# Side-chain choices in a nanobody against a VOC domain-containing protein

The target is a VOC domain-containing protein.

Target sequence: MKLKNILIVVKDIEKSKQFYHDLFGLDVILDNDGNMILTEGLVLQDEKIWKEFLGKDIITENNSCELYFEEPDIEGFTEKLERLYPSIRYVNRLMAHSWGQKVIRFYDPDGNLIEVGTPM

Starting nanobody, numbered sequentially rather than by an antibody scheme: QVQLVETGGGLVQPGGSLRLSCAASGFTISLASMGWARQVPGKGLEWVSRIYRDGSAYYQDSVKGRFTISRDNAKSTVYLQMNSLKPEDTAVYYCAKQLPGVRGEMALWGQGTQVTVSS

Computed backbone of the complex, before any changes:
Amino acid sequence: MKLKNILIVVKDIEKSKQFYHDLFGLDVILDNDGNMILTEGLVLQDEKIWKEFLGKDIITENNSCELYFEEPDIEGFTEKLERLYPSIRYVNRLMAHSWGQKVIRFYDPDGNLIEVGTPM
Amino acid sequence: QVQLVETGGGLVQPGGSLRLSCAASGFTISLASMGWARQVPGKGLEWVSRIYRDGSAYYQDSVKGRFTISRDNAKSTVYLQMNSLKPEDTAVYYCAKQLPGVRGEMALWGQGTQVTVSS
Repeated sequence: MKLKNILIVVKDIEKSKQFYHDLFGLDVILDNDGNMILTEGLVLQDEKIWKEFLGKDIITENNSCELYFEEPDIEGFTEKLERLYPSIRYVNRLMAHSWGQKVIRFYDPDGNLIEVGTPM
Repeated sequence: QVQLVETGGGLVQPGGSLRLSCAASGFTISLASMGWARQVPGKGLEWVSRIYRDGSAYYQDSVKGRFTISRDNAKSTVYLQMNSLKPEDTAVYYCAKQLPGVRGEMALWGQGTQVTVSS
């Protein structure tokens, strides 16, 4: 058994496509009209479609899940993040753990939690 | 429950026309990409046409210029206008609906309608 795909819910799929491309270099594998499969197994799903399908409200900024990306040049990433997305909402700005790993945490456009960290 | 009911098939001579209808229920059709597929005798299932939520339409090369997909969201109905029909268009035609989720693929939900093009 393997984890195949992770789905995140988004209000504007084209905006989220650009966001994940700009920051993480993810590319479109399949654009299926309100559902978009990106590289690394990330799926962008339109919120209105998902709400109707599940019959449940979508709860944003709930912090119950996190996407983790590895970046050796985290200072360069942080500069890019501020340049491209100056209104980004941080959970924590760039910080260092006592063991030397550096991390930064923020939300994507729809309140999905992201962490970027240096390789361990 | 999602239901798709195809109608409008039948026997037609080469060069003739048919209009297929797909009545949809159990979901909001304006939130779905819809389409048509066909099961050709002795062959597998193949996609024919697709219509996106914004009305953009796409076609398999063999039917382009002859077939027209459309949707009427108020009536929860999808249509396939088939003109200049050829014997190779003989198939069971199925209406299809986009499945949301981790696969993002179209699925067939209906029973199909037989189209037979024969002289």

All structures and outcomes here are computed predictions, and none is a measurement.

## G104->L

G104, in the binder's CDR3, hydrogen-bonds through its backbone to target N32. What happens when it becomes leucine?

The candidate ranks worse than the reference, meaning the best design so far, which for now is the starting sequence. It has no reliably modelled pose. The loop may need glycine's small size or its unusual backbone freedom.

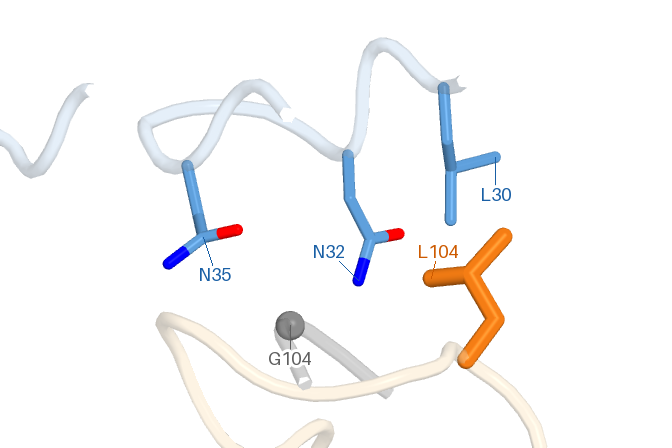
G104->L is overlaid on the reference pose near target L30, N32 and N35, with the old side chain gray, the new one orange and target residues blue. Throughout, dashed lines are the polar contacts of just the one model drawn; the text counts only contacts that most of the models share.

## R103->K

The binder's neighboring R103 only grazes target I37. Does it matter if lysine carries the positive charge instead?

Predicted affinity is essentially unchanged, and the reference stays. Lysine makes no lasting contact with the target, which suggests that neither side chain contributes much directly.

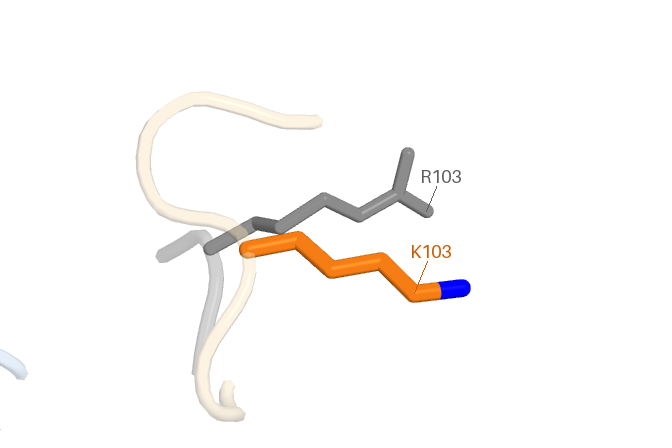
R103->K is shown with no target residue near enough to draw.

## R50->I + M106->N

In the binder, R50 of CDR2 hydrogen-bonds to target N32, while M106 of CDR3 has no stable contact. How do isoleucine at 50 and asparagine at 106 fare together?

The pair is predicted to impair binding, and the candidate's placement becomes uncertain. Isoleucine cannot form a side-chain hydrogen bond, while asparagine might unsettle CDR3. Either substitution could be responsible.

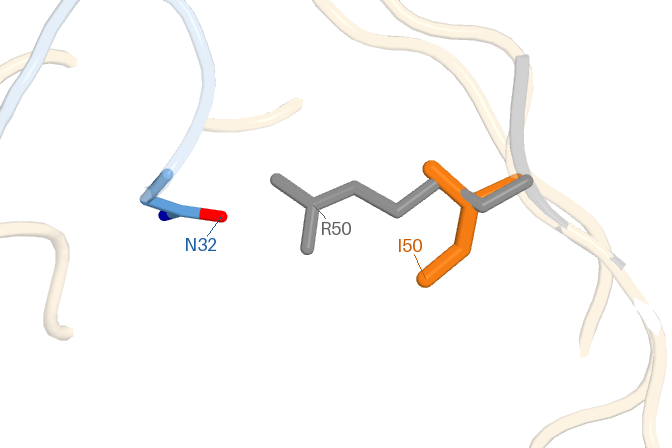
R50->I is overlaid on the reference pose beside target N32.

## R53->K

R53 in CDR2 lies against target D33 and I49, and holds D33 with both a salt bridge and a backbone hydrogen bond. Can lysine do the same job?

Predicted affinity is lower, and no dependable pose emerges. Since the charge is preserved, the position probably relies on arginine's reach and its flat guanidinium group, which can donate two hydrogen bonds to one carboxylate.

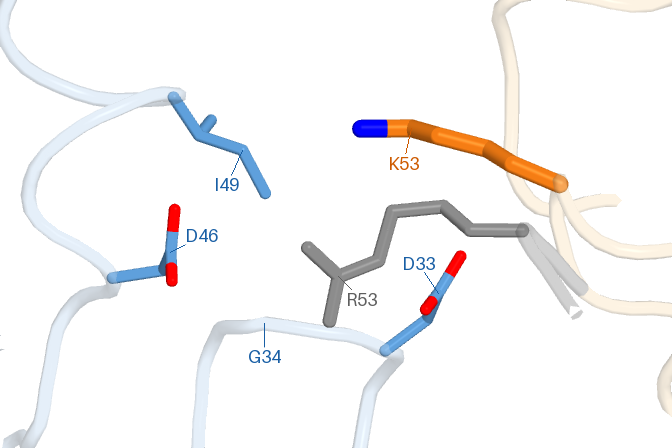
R53->K is shown with target D33, G34, D46 and I49.

## L31->H

The binder's L31, in CDR1, rests against K48 and E52 on a target helix. What does histidine do in its place?

The candidate ranks about level with the reference and is not kept. Histidine has no persistent contact, and binder T28 loses both hydrogen bonds to target E52. Binder S33 gains one to target D33, however, which may offset those losses.

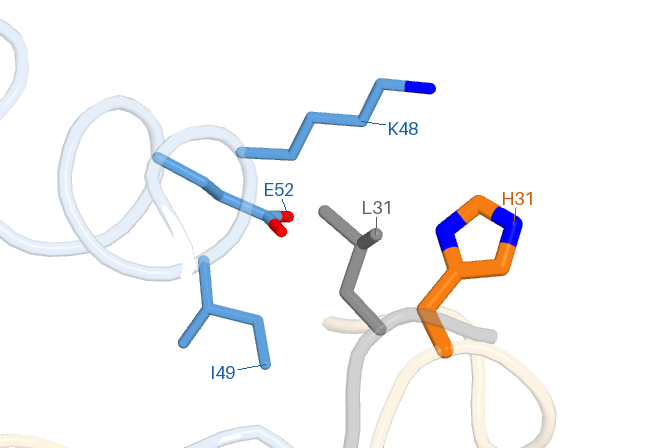
L31->H is shown with target K48, I49 and E52.

## G101->N

The backbone of G101 in CDR3 hydrogen-bonds to N35 and Q45 on the target's strands. What follows from adding asparagine's polar side chain?

The substitution is predicted to impair binding, leaving no trustworthy pose. Glycine probably lets the backbone approach these strands closely, and a side chain could obstruct that approach even if it can form hydrogen bonds itself.

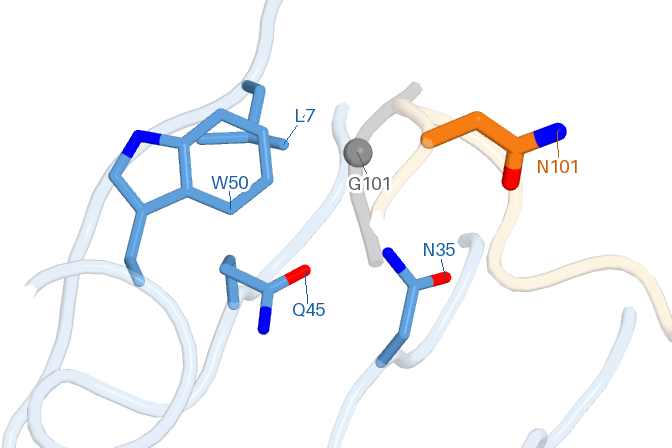
G101->N is shown with target L7, N35, Q45 and W50.

## L31->E

The two target residues that binder L31 touches, K48 and E52, carry opposite charges. How does glutamate fare beside them?

It ranks worse, and the complex cannot be modelled with confidence. Histidine gives up leucine's packing at no clear cost, so lost packing alone is a weak explanation. More likely, repulsion from target E52 and other nearby acids outweighs any attraction to K48.

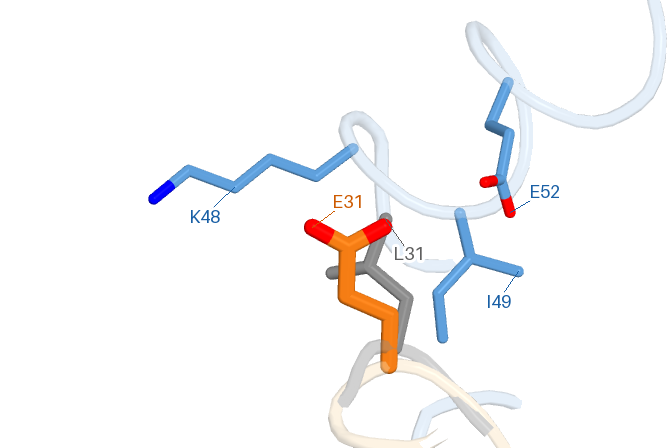
L31->E is overlaid on the reference pose near target K48, I49 and E52.

## P100->L

P100 in CDR3 nestles against I49, W50 and F53, a hydrophobic patch on the target helix. How does the larger leucine suit this patch?

Predicted affinity is lower, with no well-defined pose. Hydrophobicity alone seems insufficient: proline's compact ring may fit the patch while also holding the loop in shape.

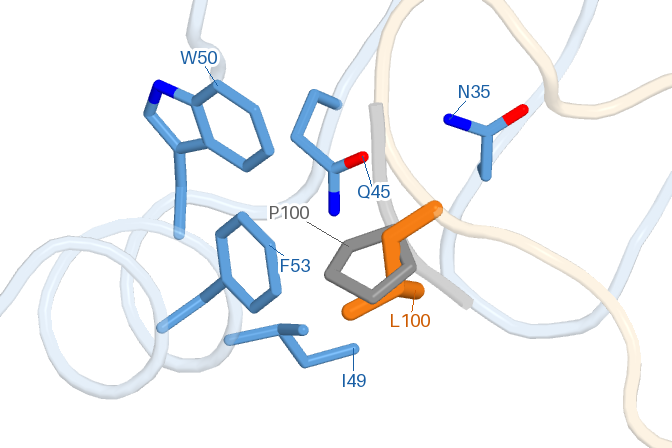
P100->L is shown with target N35, Q45, I49, W50 and F53.

## L31->D + R53->K

Binder L31 touches target K48 and E52, while binder R53 pairs with target D33 and leans on I49. What if they become aspartate and lysine together?

This candidate ranks worse and cannot be placed reliably. R53->K is already unfavorable alone, and aspartate does not rescue it. The acid may share glutamate's difficulty at position 31, but its own effect is not isolated.

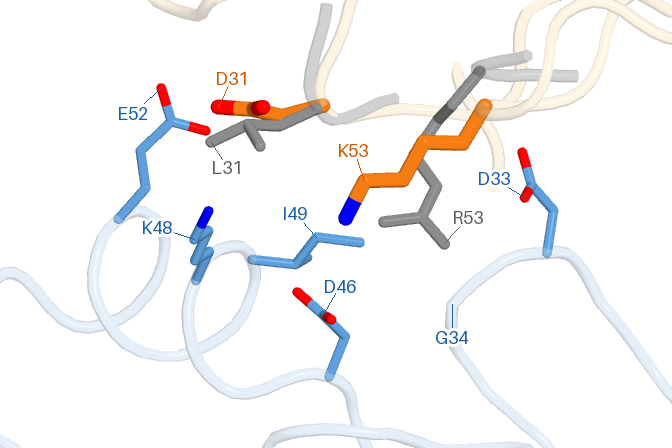
L31->D + R53->K is overlaid on the reference pose near target D33, G34, D46, K48, I49 and E52.

## R50->T + G104->H

Binder R50 and G104 both hydrogen-bond to target N32, the glycine through its backbone. Can two other polar residues, threonine and histidine, serve here?

Together they are predicted to impair binding, and the pose is uncertain. Threonine may be too short to reach, and histidine may crowd the loop, as suspected for leucine. Their shares in the result cannot be separated.

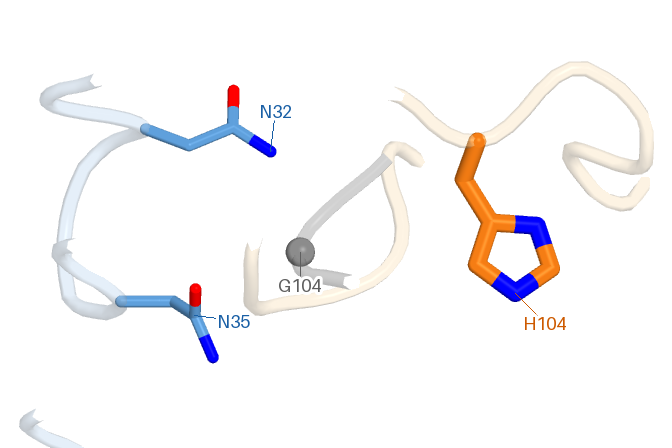
G104->H is overlaid on the reference pose near target N32 and N35.

## T28->K

T28 in CDR1 hydrogen-bonds to target E52 through both backbone and side chain. What comes of offering that acid a lysine?

Predicted affinity is lower, and no convincing pose forms. A short hydroxyl side chain may suit this spot better than a long, flexible cation. Still, L31->H loses the same bonds without a clear penalty, so the contacts do not fully explain the result.

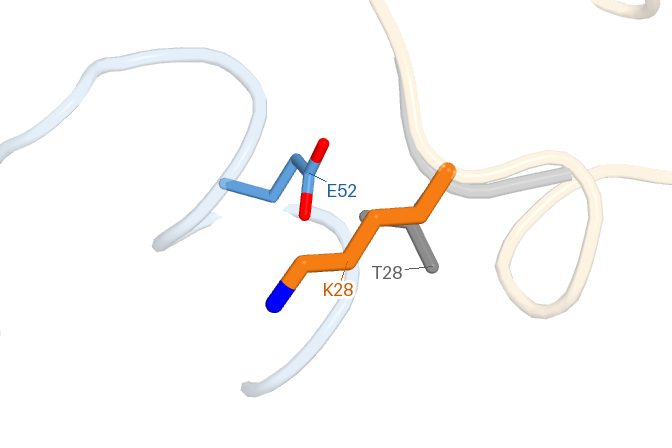
T28->K is shown with target E52.

## Y52->R

The binder's Y52, in CDR2, lies against target D33. How does arginine compare with this aromatic ring?

Predicted affinity is higher, and this candidate becomes the reference. R52 keeps the packing and adds salt bridges to target D31 and D33. Three hydrogen bonds disappear: binder R50 to target N32, binder Q98 to the backbone of target D33, and the backbone of binder V102 to target N5. Matching the two acids with a positive charge apparently outweighs those losses.

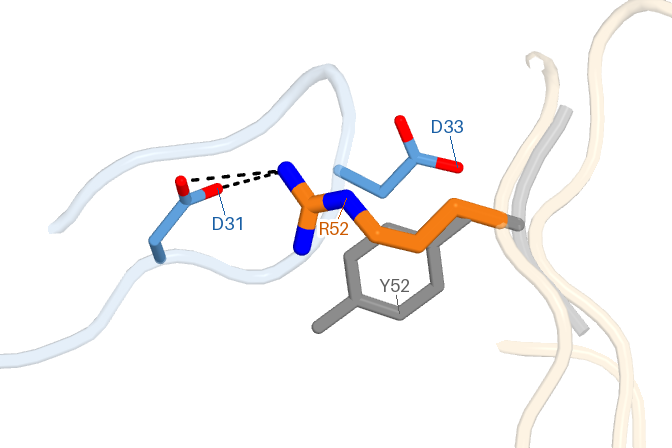
Y52->R is shown with target D31 and D33.

## V102->A

In the new reference, V102 of CDR3 sits against target N5 and L7. What is the effect of trimming it to alanine?

The substitution is predicted to improve binding and joins Y52->R in the reference. Alanine still touches L7 and trades the packing against N5 for a restored backbone hydrogen bond, although binder G104 loses its bond to target N32. The smaller side chain may let this part of the loop settle closer.

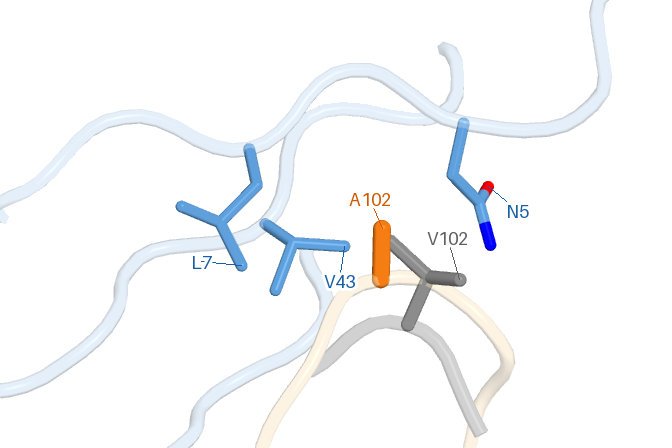
V102->A is shown with target N5, L7 and V43.

## R53->Y

Binder R53 now forms salt bridges with both target D33 and D46, alongside its backbone bond to D33 and its packing against D33 and I49. Can tyrosine stand in?

The candidate ranks far worse and lacks a credible pose. Tyrosine offers a packing surface but no positive charge for the two acids. Taken with the lysine result, this suggests that the site needs both arginine's charge and its shape.

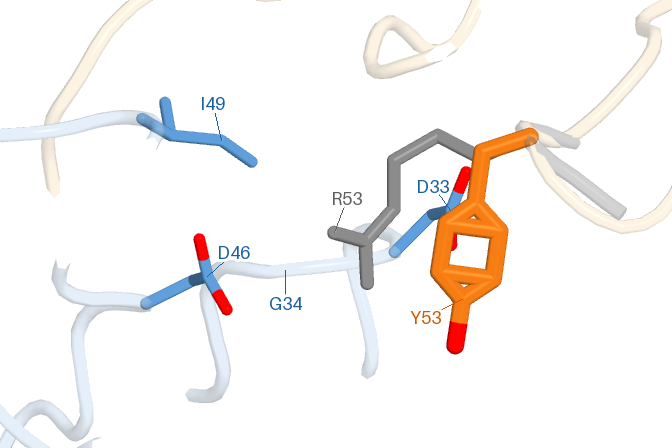
R53->Y is overlaid on the reference pose near target D33, G34, D46 and I49.

## Q98->R + A107->Y

Within CDR3, Q98 rests against target N32, and A107 has no regular contact. What do the larger arginine and tyrosine bring?

The ranking hardly moves, so neither is carried forward. R98 keeps the packing and hydrogen-bonds to the backbone and side chain of target N32, while Y107 finds no stable partner. Binder R53 loses its salt bridge to target D46, so gains and losses may cancel.

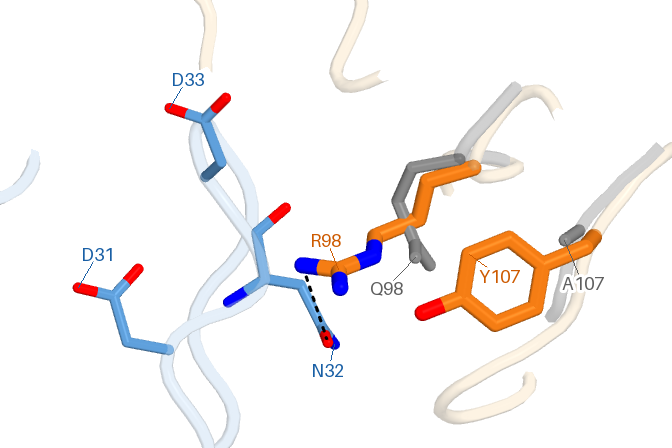
Q98->R + A107->Y is shown with target D31, N32 and D33.

## R52->L

Binder R52 forms salt bridges with target D31 and D33, hydrogen-bonds to the backbone of D31 and presses against D33. How does leucine perform here?

Predicted affinity is lower, so arginine stays. Leucine retains only the packing against D33. Elsewhere, binder R50 regains its bond to target N32, and binder L31 loses touch with target K48. Both leucine and tyrosine pack here yet trail arginine, which points to charge pairing as its advantage.

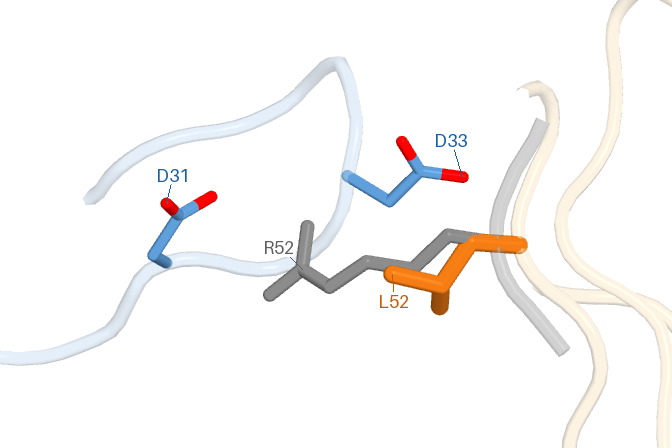
R52->L is shown with target D31 and D33.

## I29->L + R103->K

I29 in CDR1 has no consistent target contact, and R103 in CDR3 now just brushes target N5. Do two conservative substitutions shift the ranking?

The candidate ranks better, and both enter the reference. Neither new residue holds a contact with the target, so the contacts do not explain the gain. R103->K alone is neutral in the starting design, which hints at a role for I29->L, but the background has changed and neither can take sole credit.

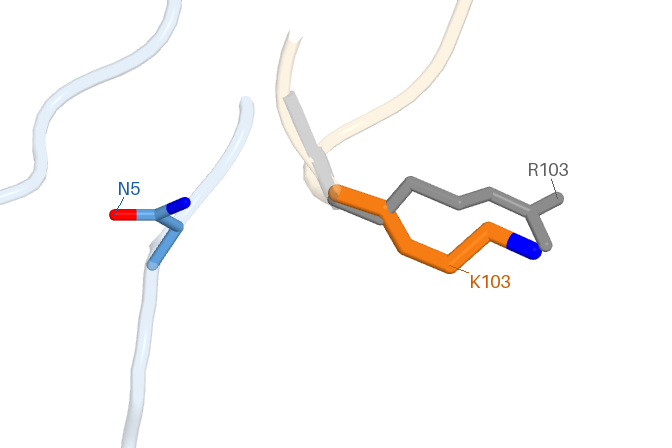
R103->K is shown with target N5.

## A107->G

A107 in CDR3 makes no sustained contact with the target. Does removing its methyl group matter?

Glycine is predicted to impair binding, so alanine remains. G107 has no stable contact either, but packing is lost between binder L31 and target E52, and between binder E105 and target L30. Added flexibility may loosen CDR3 and alter how the whole nanobody sits.

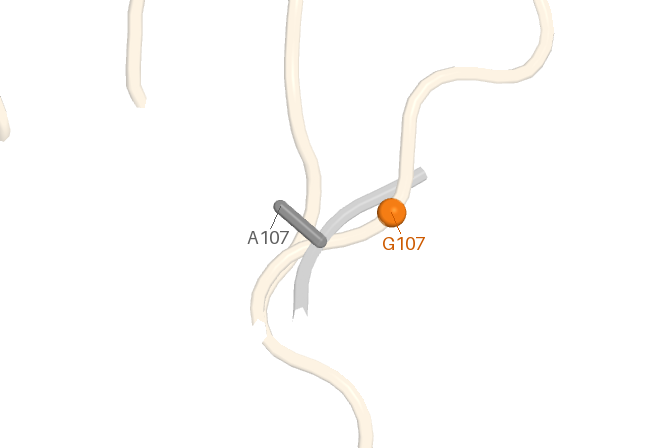
A107->G is shown with no target residue near enough to draw.

## The final design and what the predictions favor

The best design in the series carries I29->L + Y52->R + V102->A + R103->K. It ranks far better than the start, and its interface is predicted with moderate confidence.

Final sequence: QVQLVETGGGLVQPGGSLRLSCAASGFTLSLASMGWARQVPGKGLEWVSRIRRDGSAYYQDSVKGRFTISRDNAKSTVYLQMNSLKPEDTAVYYCAKQLPGAKGEMALWGQGTQVTVSS

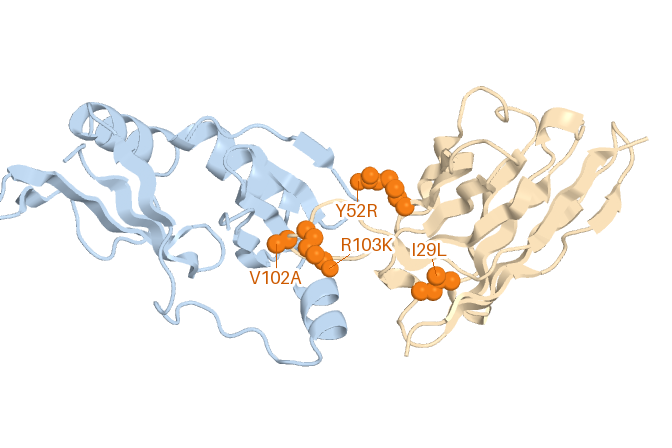
The final complex shows the target in pale blue and the binder in pale orange, with side chains that differ from the start as orange spheres.

Against the target's acidic patch, the predictions favor arginines at binder positions 52 and 53. R52 pairs with target D31 and D33, while R53 pairs with D33 and lies against I49. Tyrosine and leucine rank worse at 52, as do lysine and especially tyrosine at 53.

In CDR3, they favor compact residues: P100 against target I49, W50 and F53, G101 with its backbone bonded to target N35 and Q45, and A102 beside target N5 and L7. Binder Q98 and E105 add packing around target N32. Bulkier replacements at 100, 101 and 104 are disfavored, as is glycine at 107, even though that position has no stable target contact.

In CDR1, the predictions favor keeping T28 and L31 against target E52, with binder S33 resting on target D33. Histidine is tolerated at binder position 31, but the rankings argue against an acid there and against lysine at 28.